Our starting design is a 64-residue minibinder that lays two helices against its target, an Rrf2 family transcriptional repressor of oqxAB from Pseudomonadota. Nothing here has been made or tested; structures and binding outcomes alike are computed.

Here is the target: MVDLRFSSALQIMLSVANAAQLGVDIVSSAQLAVGLNSNPSFVRKLLVPLSQAGLLSSIKGKFGGVTLGKAPAQITLADIYVAINPTRKLFASRDDIPHRCFVTANMDRIFEDVSTRSQAAVLGVLAELTLERYLREYAVRS

And here is the starting binder: MSEARREELRYQIRQQQQLFAAFQRGYEKLRRAGELTPDKAEYIRQVLAWIQRQIAELERELAQ

The predicted pose of the binder on its target:
């Protein structure tokens, strides 16, 4: 199954930032869910870690929701990735083998090295990309 | 469709109506602050039109 957590988190962050540029500081999970073609429960599961990382702030009350926790120029795509991927793993390890042999033990170390190097490269690329870079102001002449 | 689905649709419609009103207030906020550029005004109109299309789609489903 395709993991939609990062793309959905990025879309959430862009939606909240774009709304703020248009004078709308607070957006609810139900409002975000329509734009994601998703449900509010899935959206809330992403809002929690994004808020815990300081990328969003929760506003309580009847008209509550989330607002940006930092300026878009201070938010990288790496920040978003790390917030919603606490293990930071790109690859699943094999742990369904009933007996460990010499090869299995070495594969654990090899897999850790490959995963660490790959993750560092991905985070390095994402750390260069700010939310501000992808915010857009559009005008459509009718 | 079930009454539970009907209530969910009504809730979604109310949320989209609130978002529509929020963007109307955002327009006035930017206008009063002198920050409403022609580009932002046009983009807000597009957002409002999109929200109305979402409401219309939800209302069509509710009518079925």
């Amino acid at each position: 199954m395709v993991d939609l957590r990062f793309s959905s988190a990025l879309q959430i962050m862009l939606s909240v930032a774009n709304a703020a540029q248009l004078g709308v500081d607070i957006v609810s999970s139900a409002q975000l869910a329509v734009g994601l073609n998703s449900n509010p429960s899935f959206v809330r599961k992403l809002l929690v870690p994004l808020s815990q990382a300081g990328l969003l702030s929760s506003i309580k009350g009847k008209f509550g929701g989330v607002t940006l926790g930092k300026a878009p120029a201070q938010i990288t795509l790496a920040d978003i990735y790390v917030a919603i991927n606490p293990t930071r793993k790109l690859f699943a390890s094999r742990d369904d083998i009933p007996h460990r042999c010499f090869v299995t033990a070495n594969m654990d170390r090899i897999f850790e090295d490959v995963s660490t190097r790959s993750q560092a490269a991905v985070l390095g690329v994402l750390a260069e990309l700010t939310l501000e870079r992808y915010l857009r102001e559009y005008a459509v002449r009718s | 469709m079930s009454e539970a689905r009907r209530e969910e649709l009504r809730y979604q419609i109310r949320q989209q109506q609130q978002l529509f009103a929020a963007f109307q207030r955002g327009y006035e906020k930017l206008r009063r602050a002198g920050e409403l550029t022609p580009d932002k005004a046009e983009y807000i109109r597009q957002v409002l039109a999109w929200i109305q299309r979402q409401i219309a789609e939800l209302e069509r489903e509710l009518a079925q």

The binder's F23, L30, K40, Y43 and I44 gather around the target's L22, and nearby its K29 forms a salt bridge with target D25. Further along, the binder's Y11, Q15, Q16, L19 and W50 cover a helical stretch of the target that includes A30, Q31 and V34. At each step, a script makes a mutation in the running best, and we keep it only if the prediction improves.

## Step 1: L30→V

Binder L30, on the first helix, rests against target L22. We assess L30→V, and the binder is predicted to underperform the running best. It has no reliable bound arrangement. Valine is shorter and less comfortable in a helix, and either could matter.

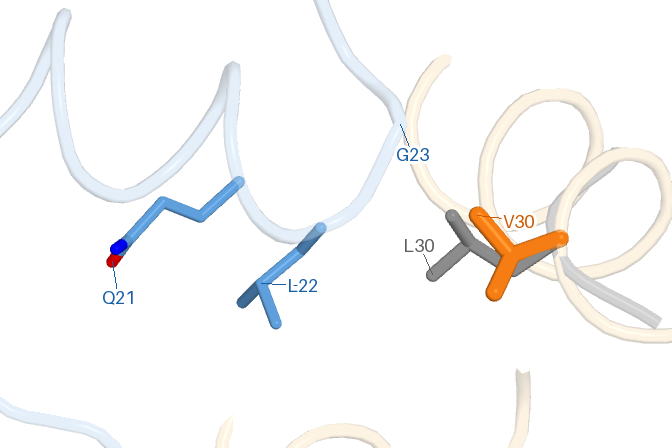
L30→V laid onto the earlier pose, with the old side chain gray, the new one orange, and target Q21, L22 and G23 blue. Throughout, dashed lines are the polar contacts of just the one model drawn; some don't hold up in repeat predictions, and the text doesn't count them.

## Step 2: G26→F

Binder G26 just grazes target L22 and G23. If G26→F is engineered in, the target is expected to find this binder a looser partner. Its placement becomes uncertain, plausibly because glycine allows a close approach that leaves no room for a ring.

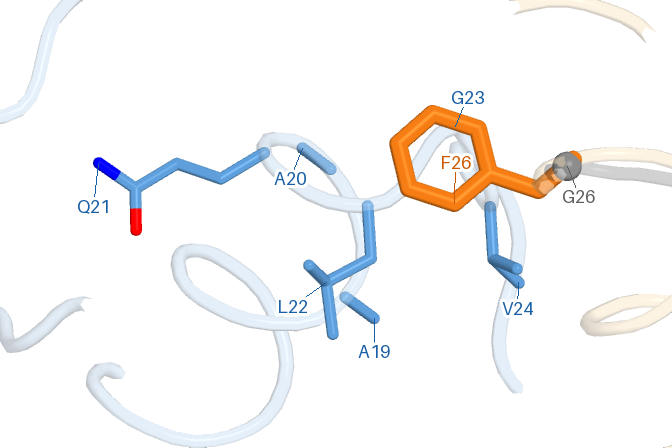
G26→F laid onto the earlier pose, beside target A19 through V24.

## Step 3: I44→Y

From the second helix, binder I44 also leans on target L22. Adding I44→Y should, by prediction, make binding weaker. No dependable pose emerges. Tyrosine may be too long, or too polar at its tip, to replace a compact hydrophobic contact.

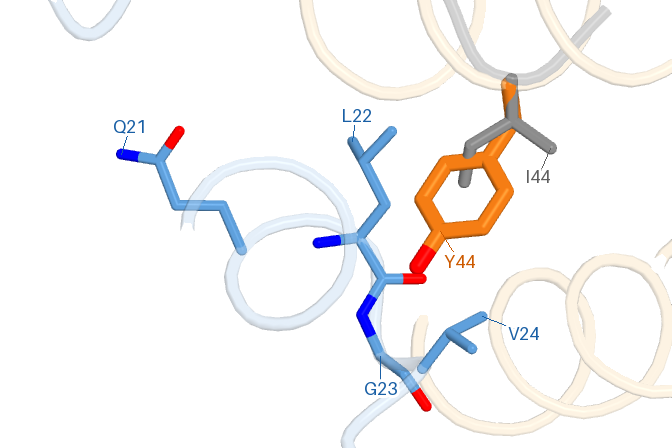
I44→Y overlaid on the earlier pose, near target Q21 through V24.

## Step 4: K29→G

Binder K29 pairs its positive charge with the target's negative D25. With K29→G assessed, the binder falls behind the running best in predicted binding. We cannot place it with confidence. Glycine cannot form the salt bridge and also tends to loosen helices, so both effects may contribute.

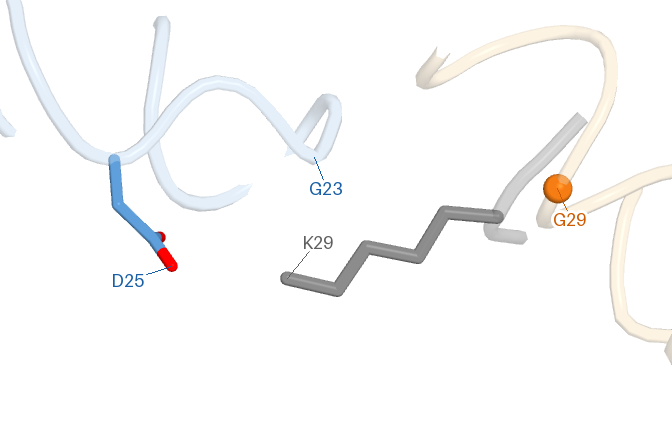
K29→G laid onto the earlier pose, with target G23 and D25.

## Step 5: F23→Y

Now take binder F23, nestled among target A19, L22 and V24. If we build in F23→Y, the target is predicted to find a looser partner. The docking is unresolved. Tyrosine adds only a hydroxyl, which suggests that this nonpolar patch lacks either space or a hydrogen-bonding partner for it.

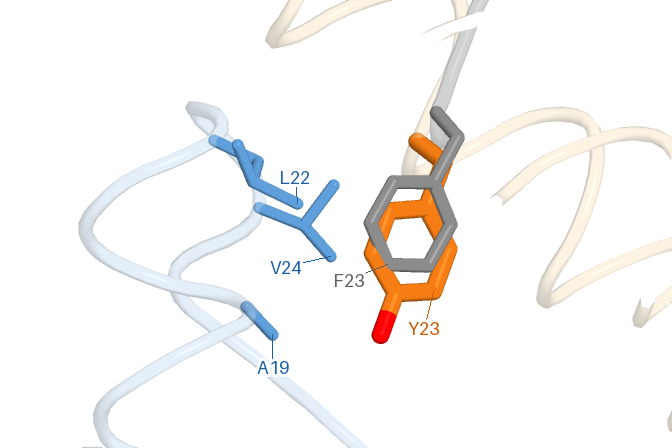
F23→Y overlaid on the earlier pose, among target A19, L22 and V24.

## Step 6: Y43→Q

Binder Y43, on the second helix, lies against target N18 and L22 and hydrogen-bonds to that asparagine. Adding Y43→Q is expected to make binding tighter, so we carry it forward.

Glutamine keeps the L22 contact and gives up N18. The contacts alone don't explain the gain, though a slimmer polar side chain may fit more easily here. Notice that a design can lose a hydrogen bond and still improve.

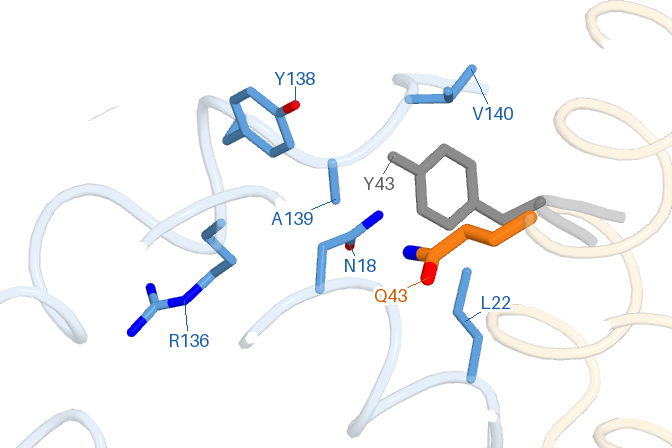
Y43→Q, with target residues including N18, L22 and A139.

## Step 7: F23→W

Back to binder F23 and its patch of target A19, L22 and V24. We assess F23→W, and the binder is predicted to underperform the running best by a wide margin. No convincing complex forms in the model. The double ring is probably too large for the space.

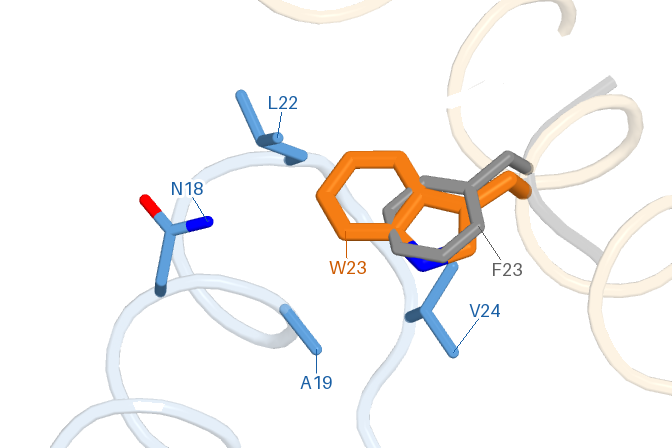
F23→W laid onto the earlier pose, with target N18, A19, L22 and V24.

## Step 8: Q12→R

Binder Q12, early in the first helix, has no consistent contact with the target. If Q12→R is engineered in, the target is predicted to find a tighter partner. It joins Q43 in the running best.

The arginine only brushes target S38 and N39, while binder Q54 gains a contact with target V34. Arginine's reach may help, but the benefit could also come from a small shift in how the binder sits.

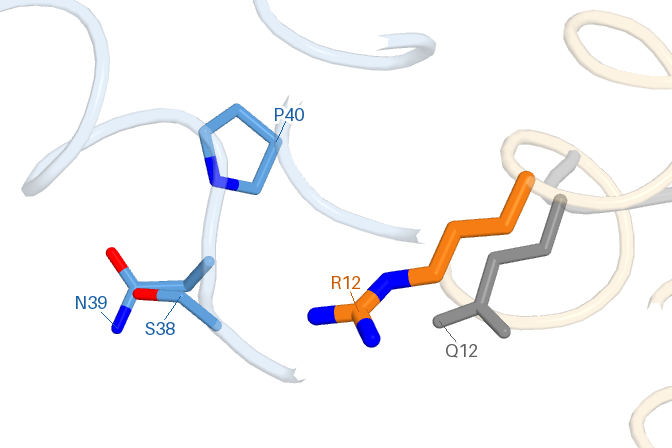
Q12→R, near target S38, N39 and P40.

## Step 9: L30→H

Consider binder L30 again, in contact with target L22. Adding L30→H should make modelled binding much weaker. The binder's position is now unclear. A rigid, polar ring is presumably a poor substitute where leucine meets leucine.

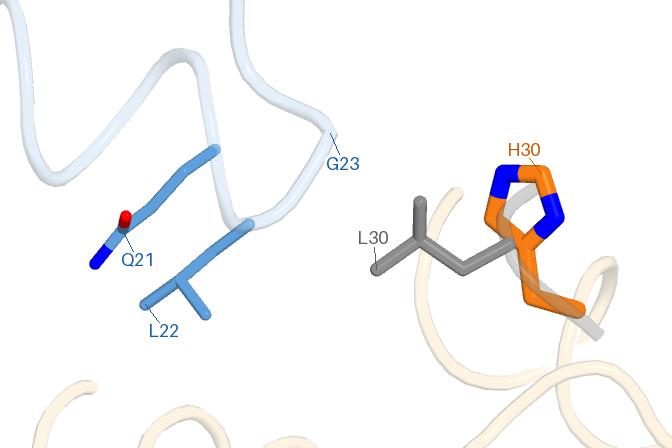
L30→H overlaid on the earlier pose, beside target Q21, L22 and G23.

## Step 10: Q43→W

In the running best, binder Q43 touches target A139 as well as L22. Assessing Q43→W, we find a binder predicted to do far worse. It has no trustworthy pose. Like the comparison with tyrosine, this suggests that bulky aromatics fit poorly here.

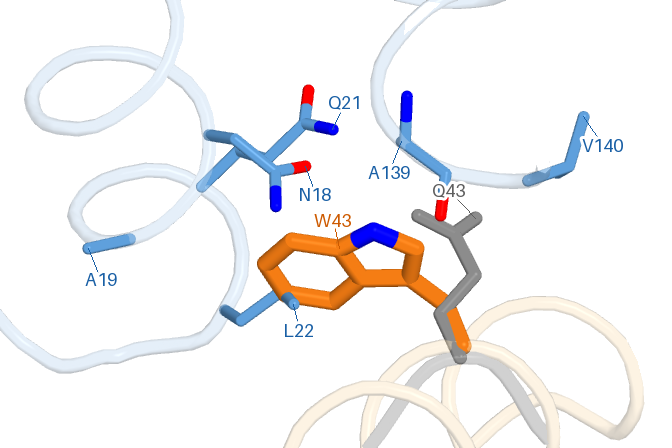
Q43→W laid onto the earlier pose, with target residues including N18, L22 and A139.

## Step 11: F23→I

Binder F23 still spans target A19, L22 and V24. If we introduce F23→I, the target is expected to find a far looser partner. The binding geometry is uncertain. Being hydrophobic is apparently not enough, and a short, branched side chain may fail to cover what the flat ring covers.

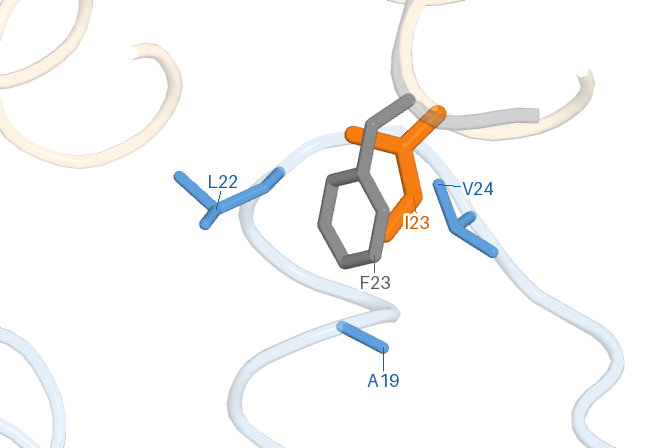
F23→I overlaid on the earlier pose, among target A19, L22 and V24.

## Step 12: L19→P

Binder L19, midway along the first helix, lies against target Q31. Adding L19→P is predicted to make binding much weaker.

Proline still touches Q31, but binder Y11 loses target A30, and binder Q15 loses its hydrogen bond to target S28 and its backbone hydrogen bond with Q31. Proline lacks the amide hydrogen a helix relies on, so it likely distorts this stretch and displaces its neighbours.

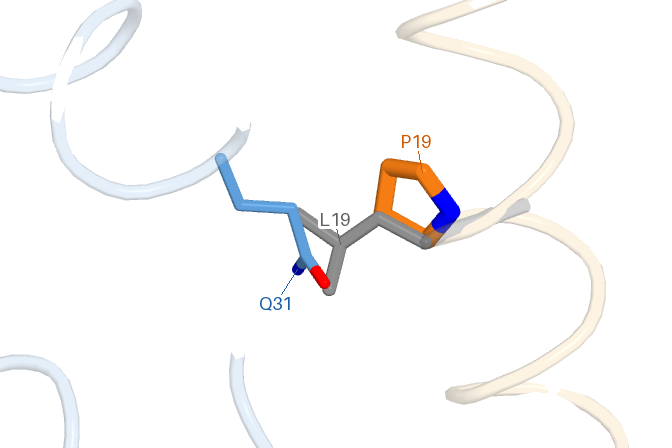
L19→P, beside target Q31.

## Step 13: W50→K

Binder W50, on the second helix, now rests on target G35. We assess W50→K, and the binder is predicted to perform about like the running best, so W50 stays. Lysine makes no lasting contact with the target, which suggests that tryptophan contributes little here despite its size.

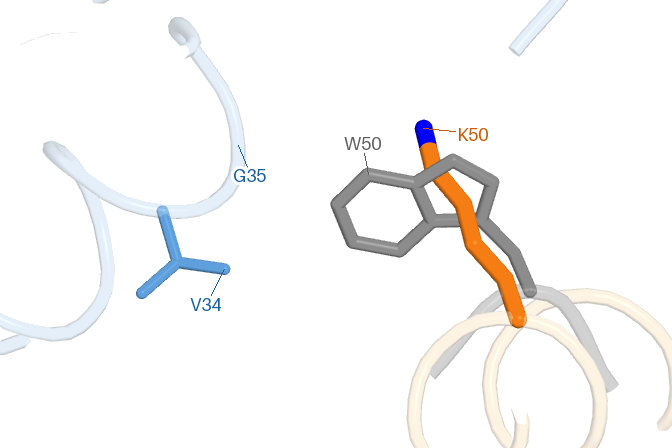
W50→K, near target V34 and G35.

## Step 14: Q43→M

We return to binder Q43, against target L22 and A139. If Q43→M is engineered in, the target is predicted to find a much looser partner. No reliable placement results. Methionine is flexible and close to glutamine in size, so slimness alone seems insufficient; the polar amide may matter, although the contacts don't show why.

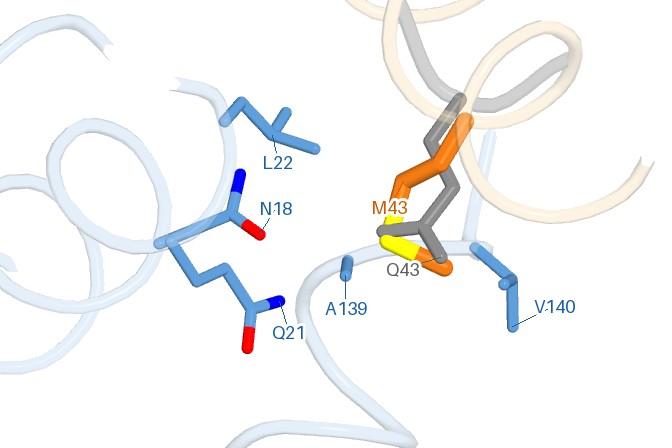
Q43→M laid onto the earlier pose, with target N18, Q21, L22, A139 and V140.

## Step 15: L19→F

Binder L19 remains in contact with target Q31. Adding L19→F should make computed binding far weaker. The complex is poorly defined. Phenylalanine tolerates a helix much better than proline does, so crowding against the target is the likelier trouble this time.

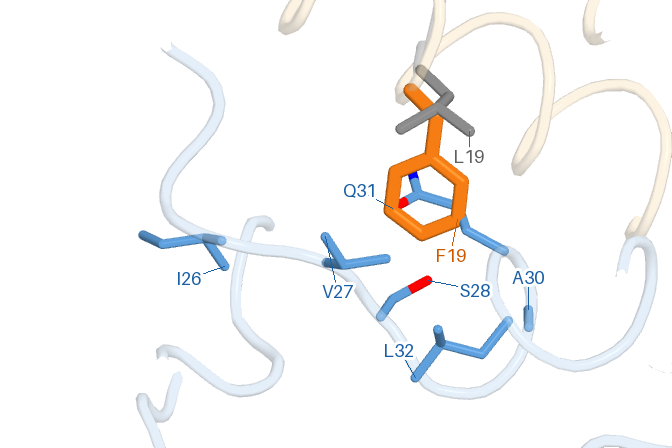
L19→F overlaid on the earlier pose, with target residues including S28, A30 and Q31.

## Step 16: L30→P

Binder L30 meets target L22 from late in the first helix. When we assess L30→P, the binder trails the running best badly in predicted binding. We cannot say where it sits. Proline probably both shortens the hydrophobic reach and disturbs the helix.

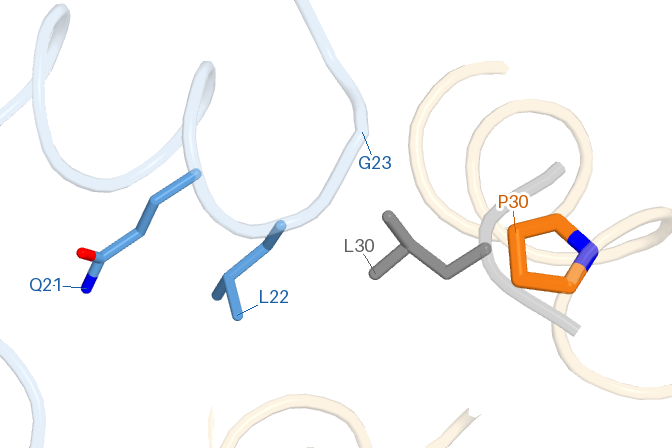
L30→P laid onto the earlier pose, beside target Q21, L22 and G23.

## Step 17: Q16→F

Binder Q16, on the first helix, touches target V34. If we build in Q16→F, the target is expected to find a tighter partner, and this becomes the running best.

Phenylalanine keeps the V34 contact, binder R12 and Q15 now join it there, and binder K29 reaches target G23. Meanwhile, binder Y11 leaves target A30, and Q15 loses its hydrogen bonds with target S28 and Q31. Better burial of the nonpolar valine plausibly outweighs those losses.

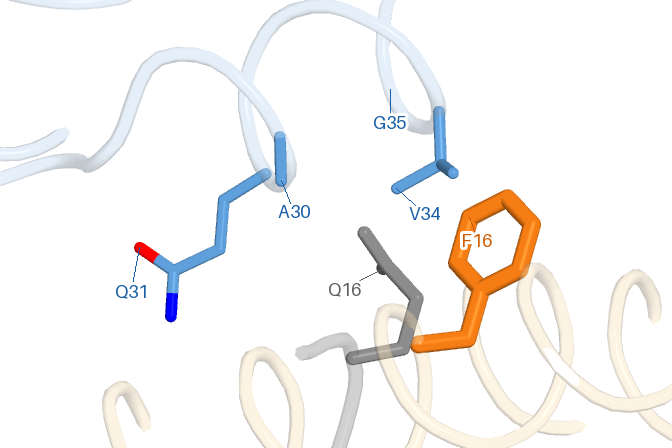
Q16→F, with target A30, Q31, V34 and G35.

## Step 18: Q15→V

Binder Q15 now lies across target A30 and V34. Adding Q15→V is predicted to make binding much weaker.

Valine keeps both contacts and adds target Q31, yet binder R12 loses target V34 and binder Q43 loses target A139. Branching next to the backbone may shift the helix, so that a local gain costs contacts elsewhere.

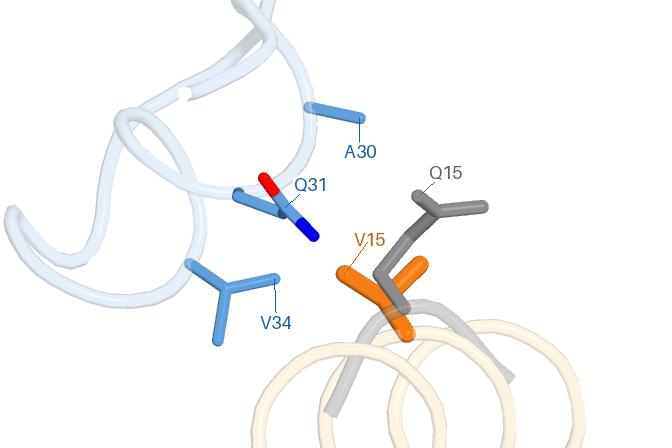
Q15→V, with target A30, Q31 and V34.

## The overall best and what this target wants

The best design in the series carries Y43→Q, Q12→R and Q16→F, and is predicted to bind far better than the start. Its interface is confidently modelled and includes a hydrogen bond from binder R12 to target N37.

Here is its sequence: MSEARREELRYRIRQFQQLFAAFQRGYEKLRRAGELTPDKAEQIRQVLAWIQRQIAELERELAQ

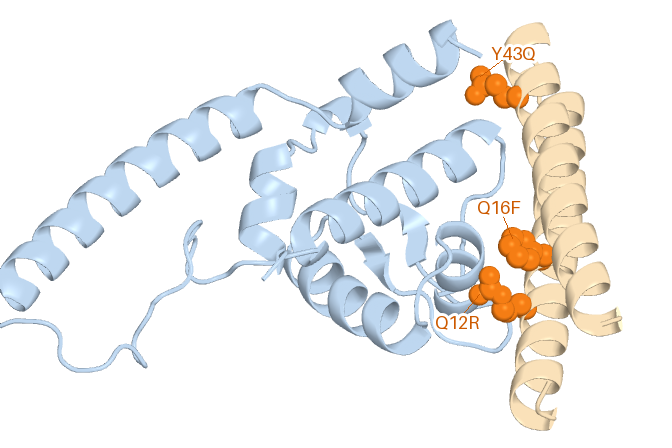
The whole final complex, with the target pale blue, the binder pale orange, and side chains that differ from the start as orange spheres.

So what do the predictions favor? Around the target's L22 and V24, they favor closely fitted hydrophobic side chains: phenylalanine at binder position 23, leucine at 30 and isoleucine at 44. Beside these, they prefer glycine to a ring at 26, and lysine at 29 facing target D25. At binder position 43, polar glutamine does better than tyrosine, tryptophan or methionine.

Along the target's A30, Q31 and V34, they favor phenylalanine at binder position 16, supported by arginine at 12, glutamine at 15 and leucine at 19. Position 50 appears more forgiving, though only lysine is tried there.

They argue against proline in the binder's first helix, valine at 15, and added aromatic bulk at 19, 26, 43 or 44. And they favor leaving the binder's F23 and L30 as they are, since every replacement tried at either weakens predicted binding.